# Side-chain preferences at a nanobody interface with a putative transcriptional regulator

The target was a putative transcriptional regulator, or possibly one domain of it.

Target sequence: MEIRTATEIGKCLSNQTRMQILEWLKEPEKNFPPHETLEHFNDGVCVTYIQEKAGLSQSTISTYLTNMEKCGLLISTRHGKWSYLKRNEEVIKQFTDFIS

Starting nanobody (VHH) sequence: EVQLVESGGGVVQPGGSLRLSCAASGFTLSSARNYWYRQAAGIERELIASIDRNGRTWYVDSVKGRFTISRDNSENTMYLQMNSLRAEDTGLYYCASFERDDDTGYIKDSYWGQGTLVTVSS

Folding the sequences together gives this model.
Amino acid sequence: MEIRTATEIGKCLSNQTRMQILEWLKEPEKNFPPHETLEHFNDGVCVTYIQEKAGLSQSTISTYLTNMEKCGLLISTRHGKWSYLKRNEEVIKQFTDFIS
Amino acid sequence: EVQLVESGGGVVQPGGSLRLSCAASGFTLSSARNYWYRQAAGIERELIASIDRNGRTWYVDSVKGRFTISRDNSENTMYLQMNSLRAEDTGLYYCASFERDDDTGYIKDSYWGQGTLVTVSS
């Protein structure tokens, strides 16, 4: 991992709510209700449920999730109209190895 | 005007039970997803239970098996039956209803009650 990439991840993680979203996504079955239509979490958690748990406005949560995807911490998958977000475990491991 | 009003909070001993109510006006509870949250002092508000439009329920692990969410559509009221209460269950309990924006998948409107206090005395 290059230092520029690690710096962007560090900037993204400098917010308690963005860090908390990563923690919730470690165990989606424990932290979120089942989806109504996509009855598994293999591709992550729908943005509605992440917003519900965070208790934030659409503008704030959509900015947070977009930033986390752009910096590589989250992977977005689309099913129908909805976006689903999961941890990018490879990038997270590379970042922790870089700073350790 | 949308309004959610909680009631049923109080002081109870560990191992005791309480039943919370959330009466809705200005919309139909069964047309939305309905939630119970709680907030202990100095901690962020925590989602603990939900009931969807079809009556499907979900619970966070810390309350599963002890708490039961239900809805009475004829009274436009939902309930949280709390059994085997513990000191860590102490806090303000809120009911909430969220409307999703079908075009974006995000919440467009959220409605909250004022909260009802539950105290489990040790």

The site on the target centred on a helix bearing Thr48, Tyr49, Gln51 and Glu52 and a loop running from Phe32 through Pro33, Pro34 and Glu36 to Glu39, with Trp82 nearby on a strand. Residues are numbered sequentially along each chain, not by an antibody convention. All structures and effects on binding described here were predicted by computation, and none was measured. Each round altered the current lead, the best design up to that point.

## CDR3 aromatics against the helices

The first substitution, Y106F, was predicted to be harmful. In the starting nanobody, Tyr106 of CDR3 lay against target residues Val47, Gln51, Gln58, Ile61 and Ser62, whereas the phenylalanine variant could not be placed reliably on the target. The hydroxyl may have suited this partly polar patch, although no hydrogen bond from it had been identified.

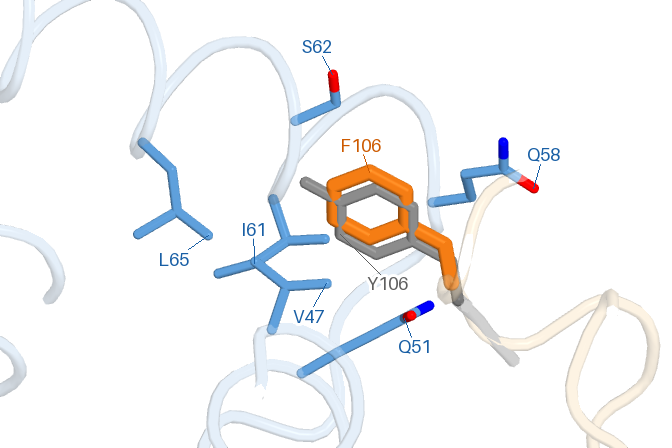
Y106F is shown with the old side chain in gray, the new one in orange and target residues, including Val47, Gln51 and Gln58, in blue. Only one of the repeated predictions is pictured each time, with dashes for its possible hydrogen bonds; the text follows the consensus of the predictions, so the two can differ.

With F98R, computed binding went down. Phe98 of CDR3 had rested on target Glu52, and the arginine variant gave no dependable model of the complex. A neighbouring glutamate might seem to invite a positive charge, but the ring probably supplied a fit that a flexible, charged chain could not. The starting design remained the current lead.

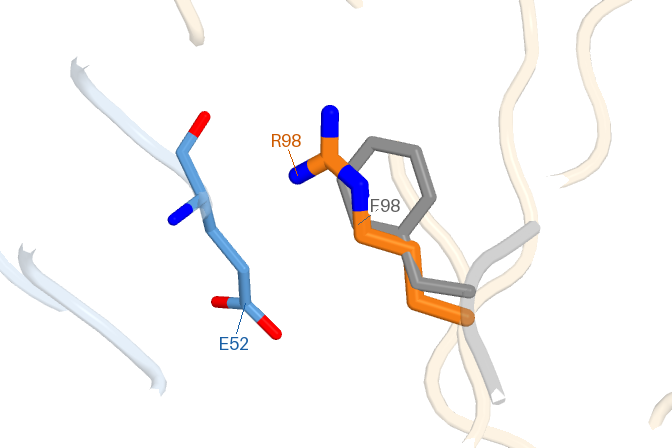
The F98R substitution is shown beside target Glu52.

## The proline-containing loop and its surroundings

R56Y, in CDR2, left computed binding about level and was not kept. Arg56 had only grazed target His35, Glu36 and Glu39, while tyrosine settled against target Pro34. Exchanging marginal polar contacts for some ring packing appeared to be an even trade.

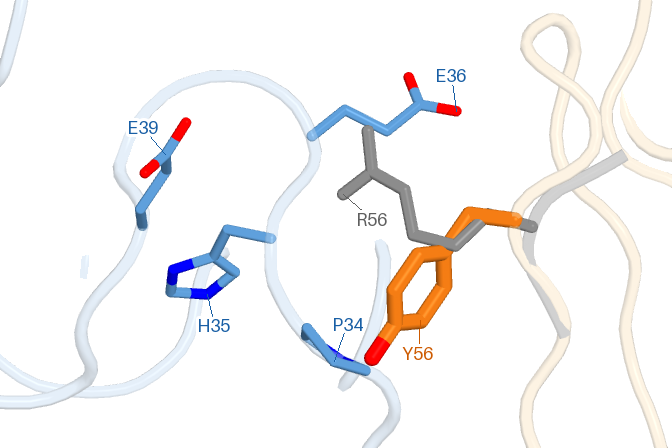
R56Y is shown with target Pro34, His35, Glu36 and Glu39.

The next round, W58F, was predicted to be harmless but brought no gain. Trp58 of CDR2 had covered target Asn31, Phe32, Pro33 and Pro34 and hydrogen-bonded to the Phe32 backbone. Phenylalanine lost that bond but covered a similar stretch, from Lys30 to Pro33, suggesting that a broad aromatic face mattered more. The current lead kept its tryptophan.

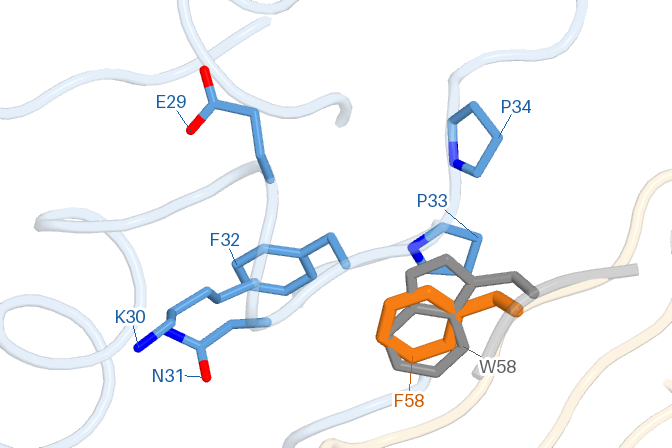
W58F is shown against the target segment from Glu29 to Pro34.

Together, D52N and G105A made little difference to computed binding, and neither was carried forward. Asp52 of CDR2 had sat close to the like charge of target Glu36, which the neutral asparagine simply rested against. In CDR3, Gly105 had made a backbone hydrogen bond to target Thr48, whereas alanine touched target Trp82. The effects may have cancelled, or both may have been small.

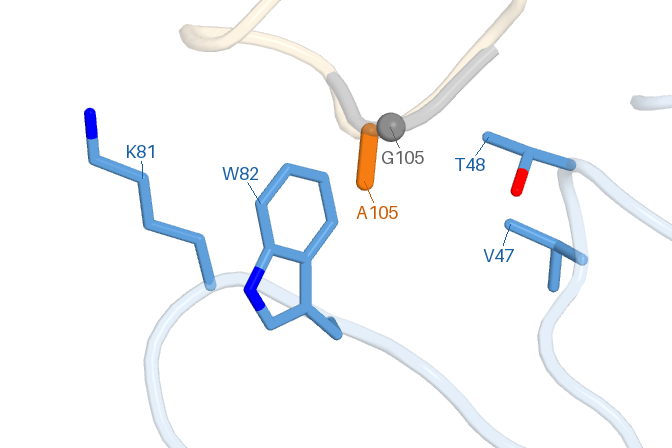
G105A is shown among target Val47, Thr48, Lys81 and Trp82.

R56H was predicted to be neutral and was set aside. Histidine made no lasting contact in place of the arginine's glancing approach to target His35, Glu36 and Glu39. As with tyrosine, the result implied that binder position 56 contributed little in this design.

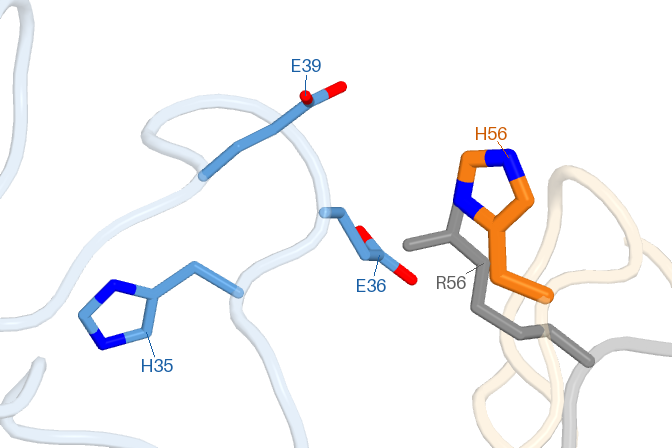
R56H is shown near target His35, Glu36 and Glu39.

## The glutamates and the adjoining helical face

Pairing R33F with I107T left computed binding essentially unchanged. Arg33 of CDR1 had formed salt bridges with target Glu36 and Glu52, and had both leaned on and hydrogen-bonded to Tyr49; phenylalanine only lay against Glu36. In CDR3, threonine kept the backbone hydrogen bond from position 107 to target Gln51 but replaced isoleucine's packing on Gln51 and Glu52 with a hydrogen bond to Glu52. Binder Leu47 and Ser50 also reached target Pro33. These gains may have offset the lost salt bridges, but the pair was not adopted.

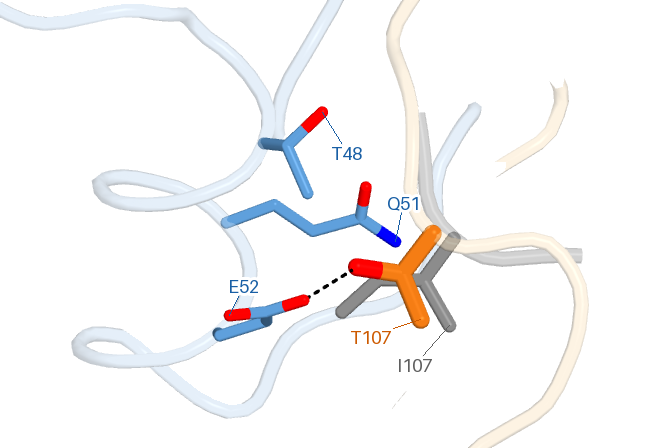
I107T is shown with target Thr48, Gln51 and Glu52.

R33N, made alone, was predicted to be harmful and was rejected. With arginine's links to target Glu36, Tyr49 and Glu52 removed, no trustworthy binding arrangement emerged. Asparagine has neither the charge and reach of arginine nor the bulk of phenylalanine, which may explain the result, although phenylalanine had been tested only alongside I107T.

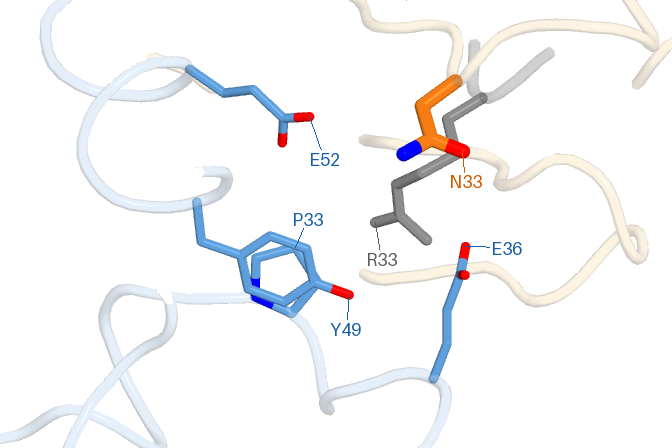
R33N is shown with target Pro33, Glu36, Tyr49 and Glu52.

When N54R and Y106D were introduced together, computed binding went up sharply, and this variant became the current lead. Asn54 of CDR2 had lacked a stable partner, but arginine formed a salt bridge with target Glu39, lay along Glu36 and hydrogen-bonded to its backbone. Asp106 gave up tyrosine's broad packing and only skimmed target Thr48, Gln58 and Trp82.

Elsewhere, hydrogen bonds appeared from binder Arg33 to target Thr48, from binder Glu44 to target Gln16, and from the backbone of binder Arg53 to target Glu36. The backbone bonds of binder Gly105 and Ile107 disappeared. Added positive charge beside the acidic loop was a plausible source of the gain, but neither substitution was tested alone, so neither could be given the credit.

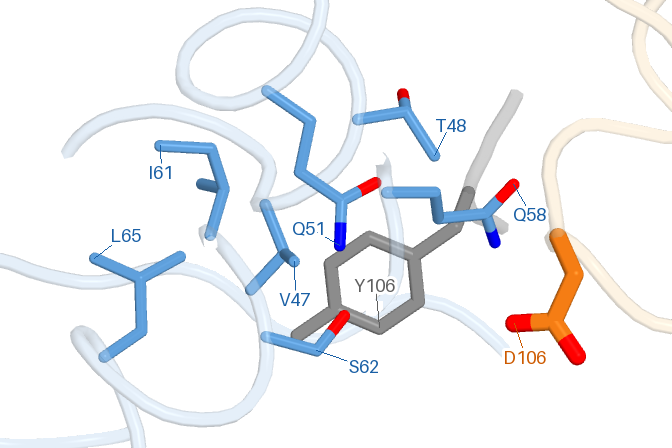
Y106D is shown facing target residues that include Val47, Thr48, Gln51 and Gln58.

The combination of S50Y and D101L was predicted to be very harmful and was discarded. Ser50 of CDR2 had been in faint contact with target Pro33, as had Asp101 of CDR3 with target Trp82, and the variant had no convincing placement. Tyrosine may have crowded the interface, or leucine may have disturbed CDR3, but such slight contacts did not explain the loss.

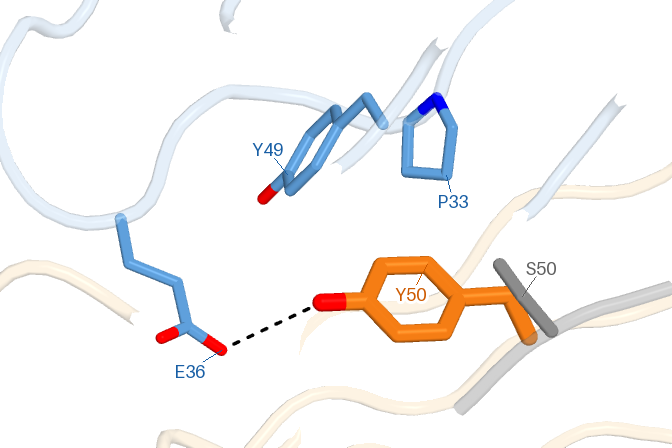
S50Y is shown near target Pro33, Glu36 and Tyr49.

R33N was then applied to the new lead, and computed binding went down steeply. Arg33 had bridged target Glu36 and Glu52, rested on Tyr49 and hydrogen-bonded to Thr48; asparagine managed only a hydrogen bond to Glu36. Binder Arg100 picked up contacts with Thr48 and Tyr49, but binder Arg53 and Arg54 lost their packing against Glu36. The short amide seemed unable to span loop and helix, and Arg33 stayed.

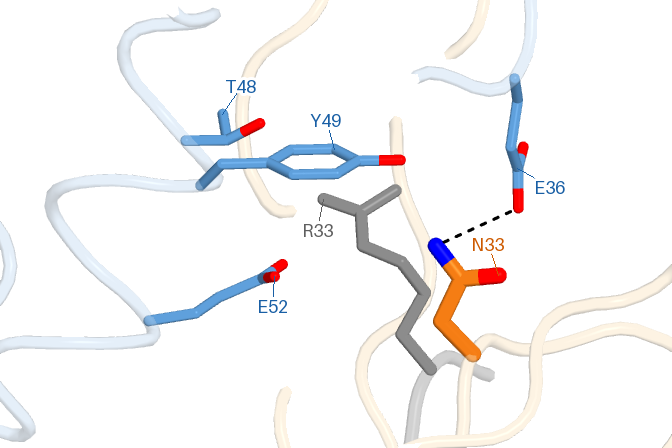
R33N is shown with target Glu36, Thr48, Tyr49 and Glu52.

For D52G, the prediction was one of severe harm, so Asp52 was retained. Despite their like charges, this binder residue had packed against target Glu36, and the glycine variant yielded no reliable complex. Since asparagine had been tolerated in an earlier pair, the position probably needed a side chain, for packing or to steady CDR2, more than it needed relief from repulsion.

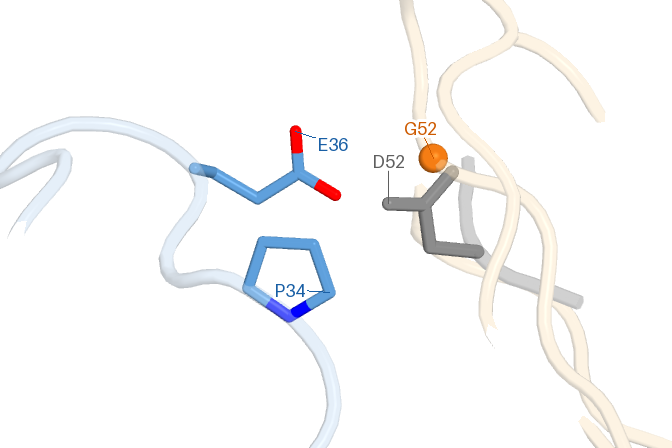
D52G is shown beside target Pro34 and Glu36.

## CDR1 at target Glu52

Computed binding went down with Y35I, which was not kept. Tyr35 of CDR1 had both pressed against target Glu52 and hydrogen-bonded to it, and isoleucine preserved only the packing. Binder Arg33 gained packing on Glu52 but lost its links to target Glu36 and Thr48. A new backbone hydrogen bond from binder Ile107 to target Gln58 apparently did not compensate.

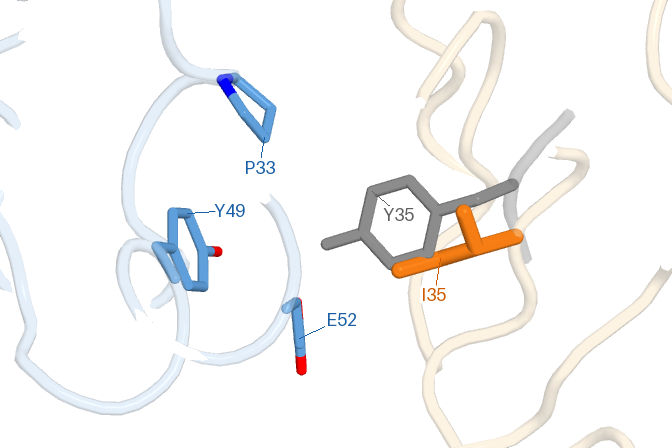
Y35I is shown with target Pro33, Tyr49 and Glu52.

At the same position, Y35A was predicted to be strongly harmful, leaving the current lead unchanged. Alanine had no persistent contact with the target. Binder Arg33 lost its packing on target Glu36 and its bond to Thr48, though it gained one to Tyr49. The decline from tyrosine through isoleucine to alanine suggested that both bulk and hydrogen bonding counted at Glu52.

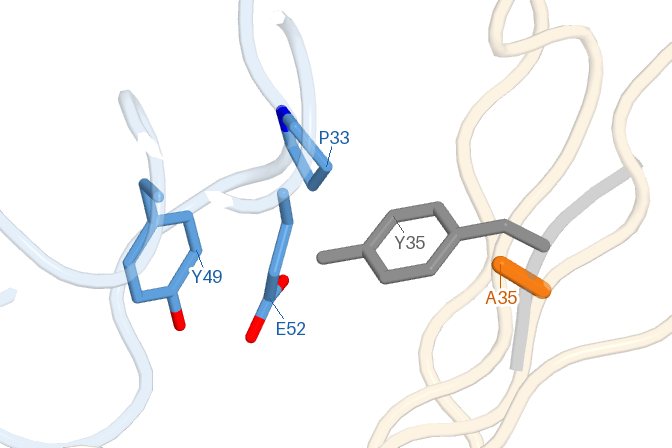
Y35A is shown near target Pro33, Tyr49 and Glu52.

## The flanks at target Trp82 and Pro33

R100T, in CDR3, was predicted to be helpful and joined N54R and Y106D in the current lead. Arg100 had hydrogen-bonded to target Thr37 and lain against Thr48 and Trp82, whereas threonine kept only the Trp82 contact. The contacts alone did not account for the improvement. One possibility was that a compact, branched side chain cost less to immobilise than a long, flexible one.

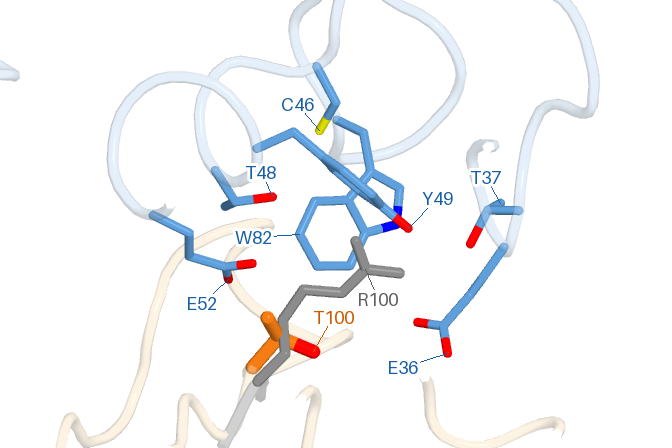
R100T is shown among target residues including Thr37, Thr48 and Trp82.

W58V sent computed binding far down and was not adopted. Binder Trp58 had spread over target Asn31, Phe32 and Pro33, with hydrogen bonds to the backbones of Lys30 and Phe32. Valine reached only Pro33, while binder Arg33 and Asp52 lost their packing on target Glu36. Given the earlier tolerance of phenylalanine, the likeliest cause was the loss of a large aromatic surface.

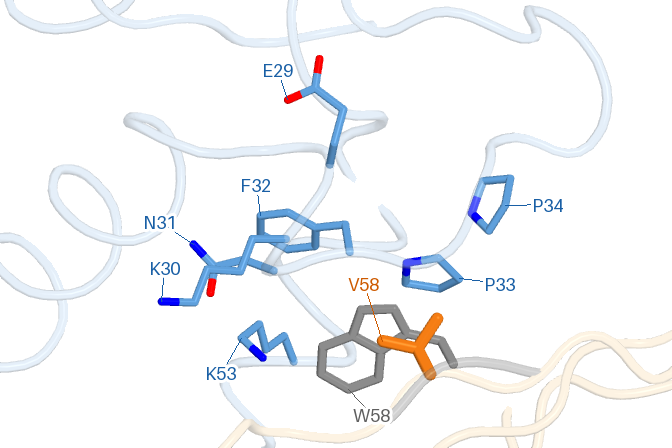
W58V is shown with target Glu29 through Pro34 and Lys53.

D106E was predicted to be harmless, without any advantage, and the current lead kept Asp106. Aspartate had brushed target Thr48, Gln51 and Trp82, and glutamate was similarly loose against Thr48, Gln58 and Trp82. Binder Thr100 gained contact with Thr48. With so little engagement, the length of the acidic side chain seemed unimportant.

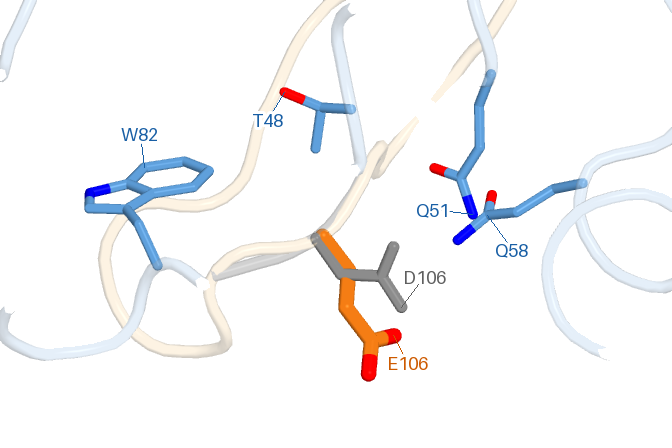
D106E is shown with target Thr48, Gln51, Gln58 and Trp82.

## The interface as a whole

The best design carried N54R, R100T and Y106D. Its computed binding was far above that of the starting nanobody, and its interface was modelled with confidence.

Final sequence: EVQLVESGGGVVQPGGSLRLSCAASGFTLSSARNYWYRQAAGIERELIASIDRRGRTWYVDSVKGRFTISRDNSENTMYLQMNSLRAEDTGLYYCASFETDDDTGDIKDSYWGQGTLVTVSS

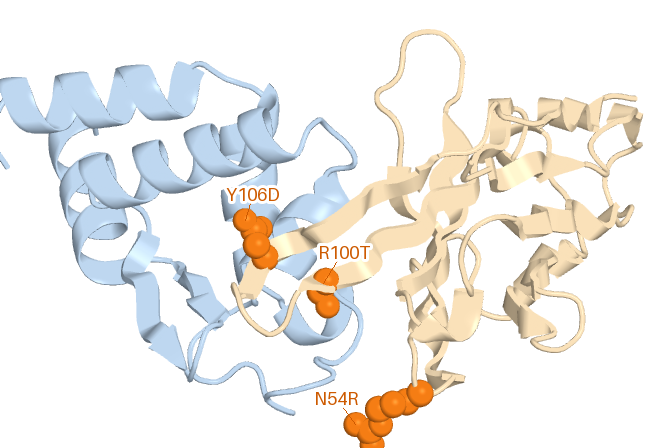
The final complex is shown with the target in pale blue, the binder in pale orange and the side chains that differ from the start as orange spheres.

Overall, the predictions favored a binder that met the target's glutamates with long, positively charged side chains. Binder Arg33 spanned target Glu36 and Glu52, binder Arg53 paired with Glu36, and binder Arg54 reached Glu39, although the benefit of Arg54 was seen only together with Y106D. They also favored aromatic support from the binder: Tyr35 and Phe98 against target Glu52, and a large ring at position 58 over target Asn31 to Pro33. Near target Trp82, threonine was preferred to arginine at binder position 100. Either acidic residue served at position 106, and position 56 was permissive in the starting design.

The predictions disfavored small replacements at binder positions 33, 35 and 58, glycine at 52, arginine at 98, phenylalanine in place of Tyr106, and S50Y combined with D101L. Charge matching alone was therefore an incomplete guide, and the favored designs complemented the target's acidic residues while preserving the packing around them.